Interviewer: How does a small helical binder cover a hydrophobic patch while satisfying the acidic side chains and exposed loop backbone around it? That is the problem posed by this site on a bacterial DUF4160 domain-containing protein.

The target is: MPKLYEYFGLIVLFYSNEHEPIHVHGKYQGAESKAEIIIDNGEIADIHYFSLRGKRPMDSKKLKDFKIIVEYFAEEIVQSWIDYFVLHKPVATTKNTQKIRQV

The starting 80-residue minibinder is: MEELMEAMSMEELIQFNRQELARFHQILQQLIQQVQQQGGQLSEEEREQEEEQIRNTDSRELRKYLSIFYKVWAKKKRQQ

Predicted starting complex, target first:
């Protein structure tokens, strides 16, 4: 499973296969959340977030970090999914050493 | 196409998706190969621009297909 982003110990990676909706998981110190990216007519329309059964949920601060990352990189996540699952291209991990802010 | 997918079972839909994604990949590979075979008539910069346009068009059409597939997928999952 390719790791897409690493942000102050928060790891964002694919768990999906090609027949499930595009989604990523965020992992932080044993806590885990899922983000599903909704595409309508080829464009990103919404992003839905879920806790996972049997996994410890992220606290509110770390969940906010996860949402910021996914929303900031949403278009790149969709393209990385296509590159990996459809085009069979390698996907590089992006490491971020600065805080991403949403204005 | 949405009506055809809605008539499929979940297993049929999964297999259909695999075939469609493979077809998108094969078409992209064929188009890129054609540009590379004609590269002697284009500068490297011109060839790279044409390849990028092909990839962007293919990605746009693929995303439109995926929008339909996932809409049908979600409907079928709710019915299970």
């Amino acid at each position: 499973m390719p790791k897409l982003y690493e942000y102050f110990g928060l790891i964002v990676l694919f768990y999906s296969n090609e027949h499930e909706p595009i989604h990523v998981h965020g992992k932080y110190q044993g806590a885990e959340s899922k983000a599903e990216i909704i595409i309508d007519n080829g464009e990103i329309a919404d992003i839905h977030y879920f806790s996972l059964r049997g996994k410890r949920p992220m606290d509110s601060k770390k969940l906010k970090d996860f949402k910021i990352i996914v929303e900031y990189f949403a278009e790149e996540i969709v393209q990385s999914w296509i590159d990996y699952f459809v085009l069979h291209k390698p996907v590089a991990t992006t490491k971020n050493t600065q805080k991403i802010r949403q204005v | 196409m949405e009506e055809l997918m809605e008539a499929m079972s979940m297993e049929e839909l999964i297999q259909f998706n695999r075939q469609e994604l493979a077809r998108f990949h094969q078409i992209l590979q064929q188009l890129i190969q054609q540009v590379q075979q004609q590269g002697g008539q284009l500068s490297e910069e011109e060839r790279e621009q044409e390849e990028e346009q092909i990839r962007n068009t293919d990605s746009r059409e693929l995303r439109k297909y995926l929008s339909i597939f996932y809409k049908v997928w979600a409907k079928k999952k709710r019915q299970q």

Designer: Every structure and binding outcome here comes from computation, not measurement. Each design is compared with the parent sequence, meaning the best so far, and all swaps are in the binder.

Interviewer: Take Leu21→Tyr + Phe69→Thr. Leu21, on helix 2, touches target Glu18 and Val86; Phe69, on helix 3, touches target His19.

Designer: The pair is predicted to diminish binding sharply, leaving no reliable bound arrangement. Tyrosine may crowd its site, and threonine may leave the histidine uncovered.

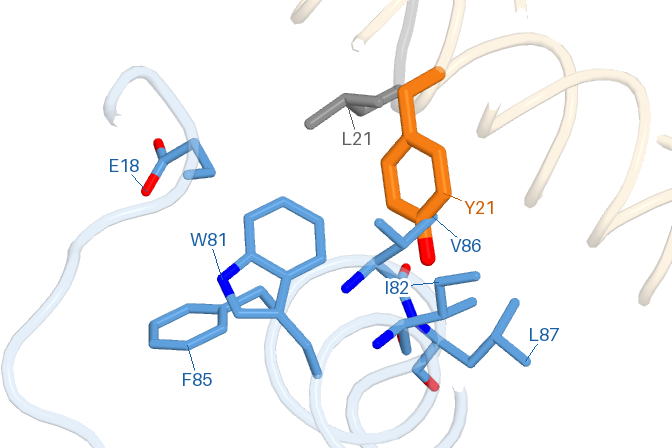
Leu21→Tyr overlaid on the parent pose, old side chain gray and new orange, with target residues including Glu18 and Val86 in blue. In every panel, a dashed line is a polar contact in that particular model; some don't hold up in repeat predictions, and the text doesn't count them.

Interviewer: What about Leu21→Arg + His25→Asn? His25 rests against target Leu87 and His88.

Designer: A large predicted loss, with no dependable complex. Burying a charge beside target Val86 could be costly, though neither swap is isolated here.

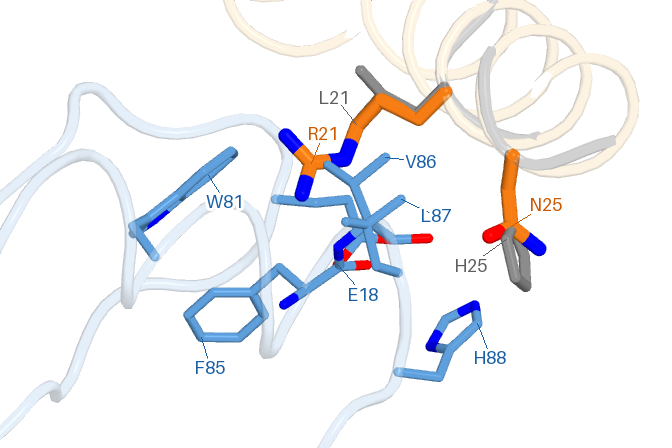
Leu21→Arg + His25→Asn overlaid on the parent pose, near target Val86, Leu87 and His88.

Interviewer: And His25→Asn + Trp73→Tyr? Trp73 lies across the target loop at His19, Glu20 and Pro21.

Designer: Predicted affinity is about unchanged. Asn25 keeps target Leu87, and Tyr73 keeps His19 and Pro21. That tolerance points to Arg21 as the previous design's likelier problem.

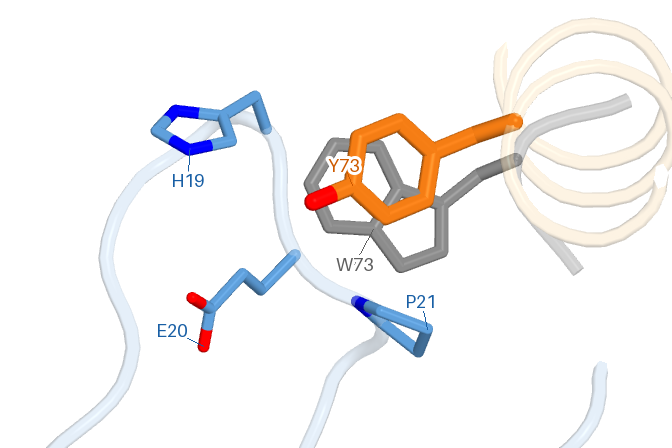
Trp73→Tyr beside target His19, Glu20 and Pro21.

Interviewer: Consider Leu21→Tyr + Arg63→Asp. From helix 3, Arg63 touches target Gly42, Val78 and Ile82, forms a salt bridge with Glu75 and hydrogen-bonds to Gln79.

Designer: Predicted affinity is far lower, and the binder's placement is uncertain. Aspartate might repel Glu75, but Tyr21 may also contribute.

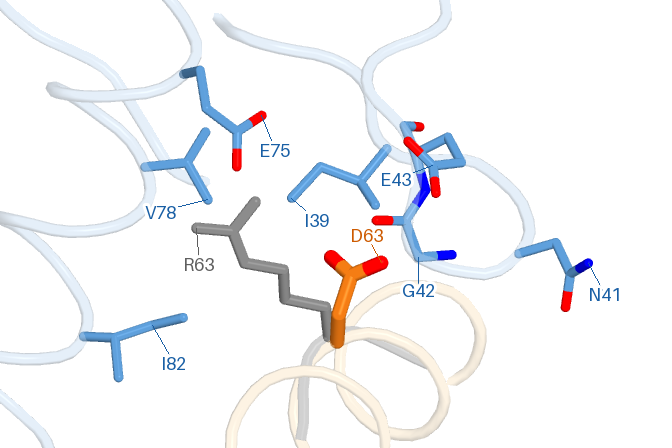
Arg63→Asp overlaid on the parent pose, near target Glu75, Val78 and Ile82.

Interviewer: What does Arg63→Phe do alone?

Designer: It brings a large predicted loss, with no convincing fit. A rigid ring probably cannot replace a flexible chain that both covers nonpolar surface and pairs with an acid.

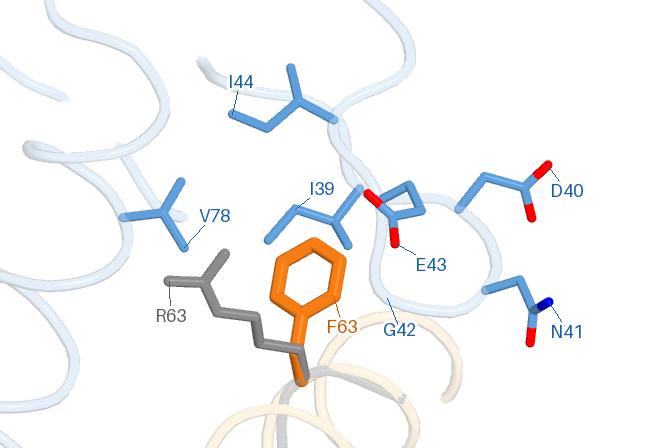
Arg63→Phe overlaid on the parent pose, near target Gly42 and Val78.

Interviewer: Next door, Leu62 sits against target Ile82 and Val86. How does Leu62→Glu fare?

Designer: It is predicted to diminish binding greatly, and no clear interface emerges. A carboxylate would likely shed water without compensation on this greasy patch.

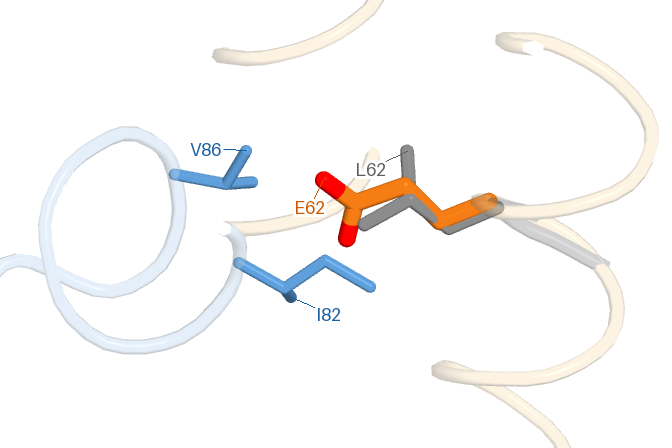
Leu62→Glu overlaid on the parent pose, near target Ile82 and Val86.

Interviewer: What of Asn17→Arg + Arg18→Tyr, on helix 2? Asn17 hydrogen-bonds to the backbone of target Glu18, and binder Arg18 pairs with its charge.

Designer: The predicted loss is large, with no trustworthy placement. Both polar links may be disrupted, but their contributions cannot be separated.

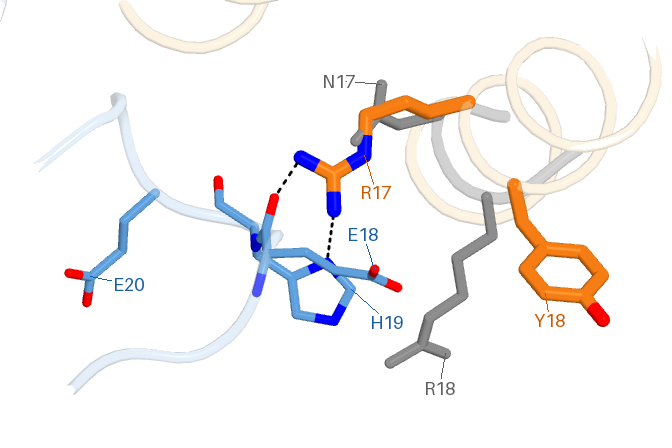
Asn17→Arg + Arg18→Tyr beside target Glu18, His19 and Glu20.

Interviewer: And Ser59→Tyr + Ser67→Met, on helix 3? Ser59 hydrogen-bonds to target Gln79. Ser67 touches target Ile39 and Asp40 and bonds to the backbone of Asn41 and Gly42.

Designer: Predicted affinity is much lower, and the complex is unresolved. Bulky replacements probably struggle where small hydroxyl groups approach the target closely.

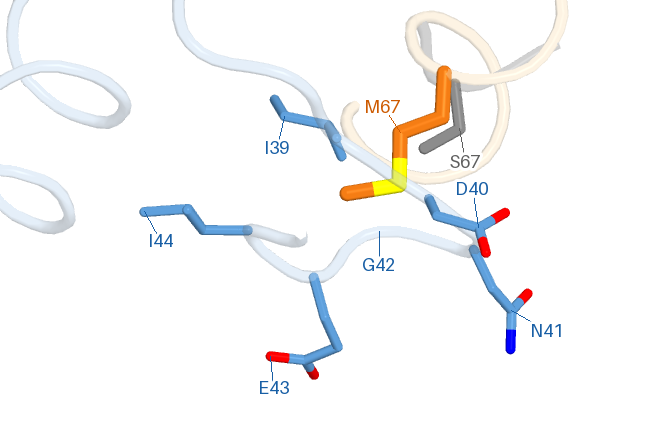
Ser67→Met overlaid on the parent pose, near target Ile39, Asp40, Asn41 and Gly42.

Interviewer: How about Trp73→Tyr by itself, on the target's His19 loop?

Designer: Predicted binding holds level, so the parent sequence stays. Tyrosine still covers target His19, Glu20 and Pro21, suggesting that its smaller ring suffices.

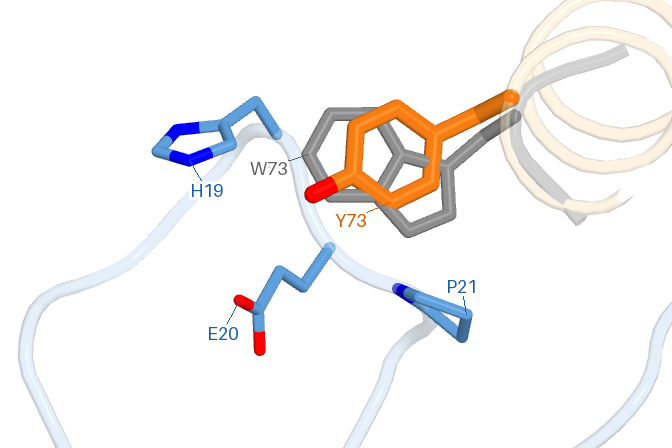
Trp73→Tyr with target His19, Glu20 and Pro21.

Interviewer: Then His25→Leu + Trp73→Tyr, changing the side chain against target Leu87 and His88?

Designer: A large predicted loss, without a credible complex. Since Tyr73 alone is neutral, Leu25 is the likely cause. Histidine and asparagine are both tolerated, so this position seems to need polarity.

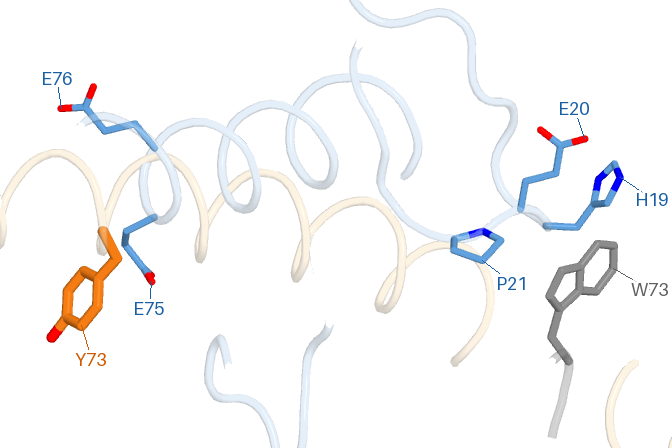
Trp73→Tyr overlaid on the parent pose, near target His19, Glu20 and Pro21.

Interviewer: Leu28, on helix 2, also touches target Leu87. What happens with Leu28→Tyr?

Designer: It is predicted to boost binding greatly, and this becomes the parent sequence. Tyr28 still touches Leu87, perhaps covering it more fully. Binder His25 gains contact with target Val86 and a hydrogen bond to His88, and binder Arg55 reaches target Gln79, while Arg63 loses its links to Gln79 and Ile82. The benefit may partly reflect this resettling.

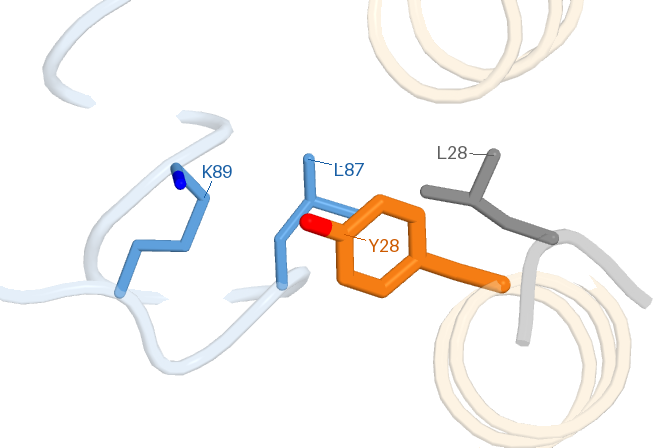
Leu28→Tyr beside target Leu87 and Lys89.

Interviewer: What about Phe69→Tyr + Tyr70→Phe? Phe69 touches target His19. Tyr70 lies on target Glu20, Pro21 and Ile22, hydrogen-bonding to the backbone of Glu18 and Glu20.

Designer: Predicted affinity is higher, and both swaps join Tyr28 in the parent sequence. Tyr69 adds a hydrogen bond to the His19 backbone. Phe70 gives up its hydrogen bonds but keeps its packing and reaches target Trp81. Either change could explain the gain.

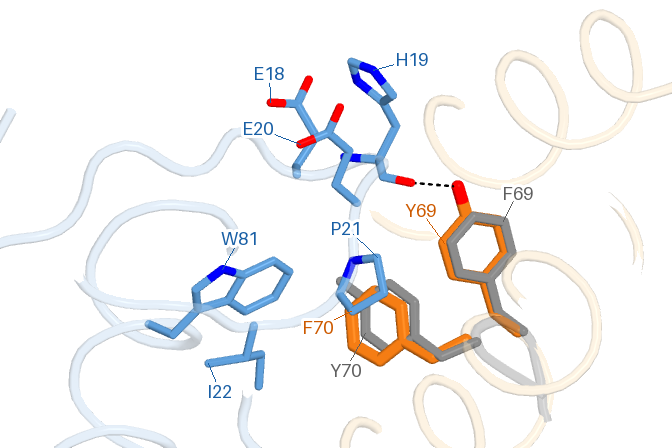
Phe69→Tyr + Tyr70→Phe beside target His19, Glu20, Pro21, Ile22 and Trp81.

Interviewer: Consider Ile14→Asn + Arg55→Ala. Ile14, on helix 2, touches target His19. Arg55, on helix 3, now meets target Gln79 and Lys89 and forms a salt bridge with Asp83.

Designer: Together they are predicted to diminish binding steeply, leaving the docking uncertain. Lost nonpolar cover, lost charge pairing or both may be responsible.

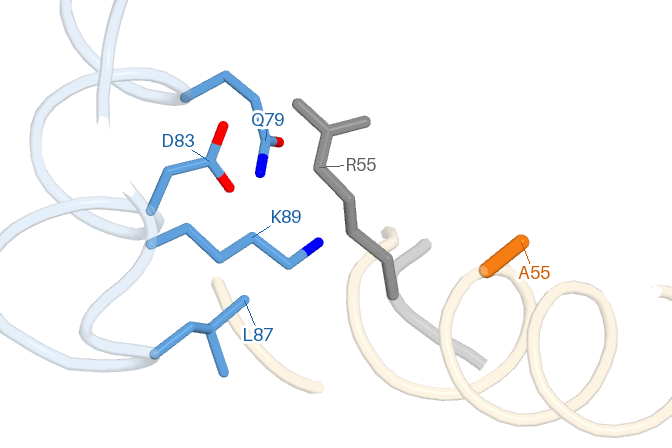
Arg55→Ala beside target Gln79, Asp83 and Lys89.

Interviewer: And Ser59→Thr + Phe70→Leu? Ser59 bonds to target Gln79 and touches Ile82, while Phe70 spans target Glu20, Pro21, Ile22 and Trp81.

Designer: The predicted loss is large. Thr59 keeps the Gln79 bond but leaves Ile82, and Leu70 trades the ring's partners for target Ile39. Lost aromatic packing seems the likelier cause, though threonine is not cleared.

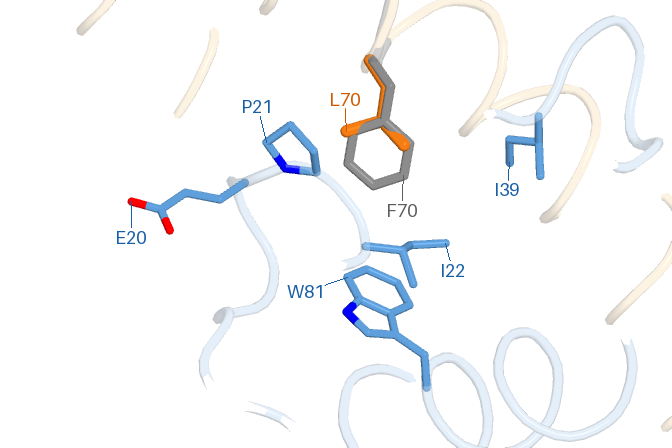
Phe70→Leu with target Pro21, Ile22, Ile39 and Trp81.

Interviewer: How does Arg63→Ser + Ser67→His fare? Both original residues meet target Gly42, and Arg63 still pairs with Glu75.

Designer: Predicted affinity is far lower, with no settled binding mode. Serine cannot supply the salt bridge, and histidine may crowd the loop.

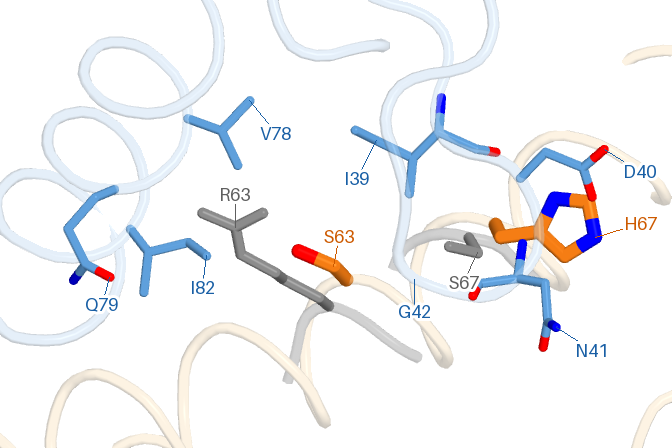
Arg63→Ser + Ser67→His beside target Asn41, Gly42, Val78 and Ile82.

Interviewer: Ala74, on helix 3, has no consistent target partner. What does Ala74→Arg do?

Designer: Predicted affinity stays about the same, so the swap is not kept. Arg74 forms a salt bridge with target Glu36 and touches Ile38. The contacts do not explain the lack of benefit.

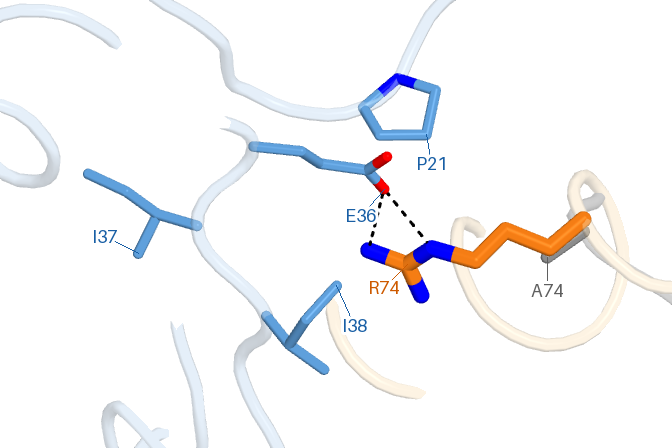
Ala74→Arg beside target Glu36 and Ile38.

Interviewer: And Trp73→Phe? Trp73 now hydrogen-bonds to the backbone of target His19 and rests on Glu20 and Pro21.

Designer: A large predicted loss follows, with no well-defined complex. Phenylalanine lacks a hydrogen-bond donor in its side chain. Tyrosine, tolerated in the starting sequence, has one, so a polar group on the ring may matter.

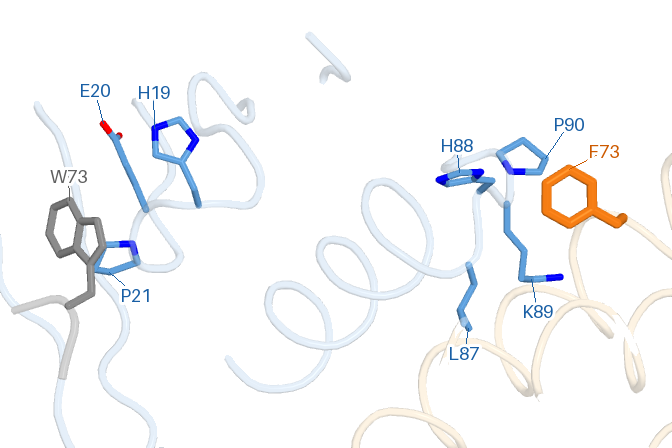
Trp73→Phe overlaid on the parent pose, near target His19, Glu20 and Pro21.

Interviewer: Which design ranks highest overall?

Designer: The one carrying Leu28→Tyr + Phe69→Tyr + Tyr70→Phe. Its predicted affinity is far higher than the start's, and its interface is modelled with confidence.

Its sequence is: MEELMEAMSMEELIQFNRQELARFHQIYQQLIQQVQQQGGQLSEEEREQEEEQIRNTDSRELRKYLSIYFKVWAKKKRQQ

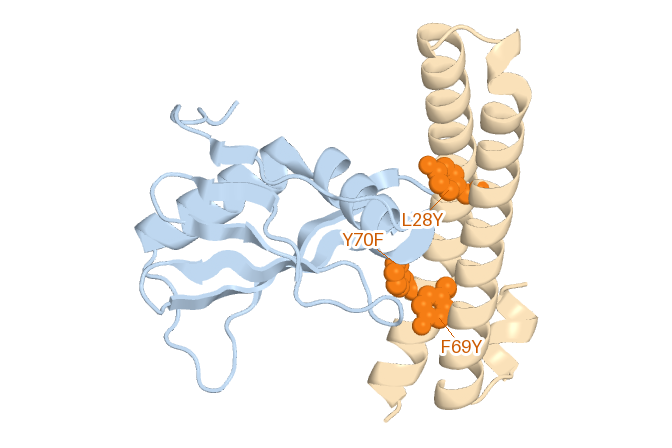
The final complex, target pale blue and binder pale orange, with Leu28→Tyr + Phe69→Tyr + Tyr70→Phe as orange spheres.

Interviewer: So what does this target want from a binder?

Designer: Along the target's hydrophobic helix, the predictions favor binder Leu21, Leu62 and Tyr28, with a polar residue at 25. Against the His19 loop, they favor an aromatic cluster: Tyr69 together with Phe70, and a ring that can donate a hydrogen bond at 73.

Around that core, they favor binder Arg63 facing target Glu75. Evidence from paired swaps, which is less certain, also supports keeping Ile14, Asn17, Arg55 and small serines at 59 and 67. They disfavor charge on the hydrophobic patch, leucine at 25, phenylalanine at 63 or 73 and, more tentatively, extra bulk at 21 or 67.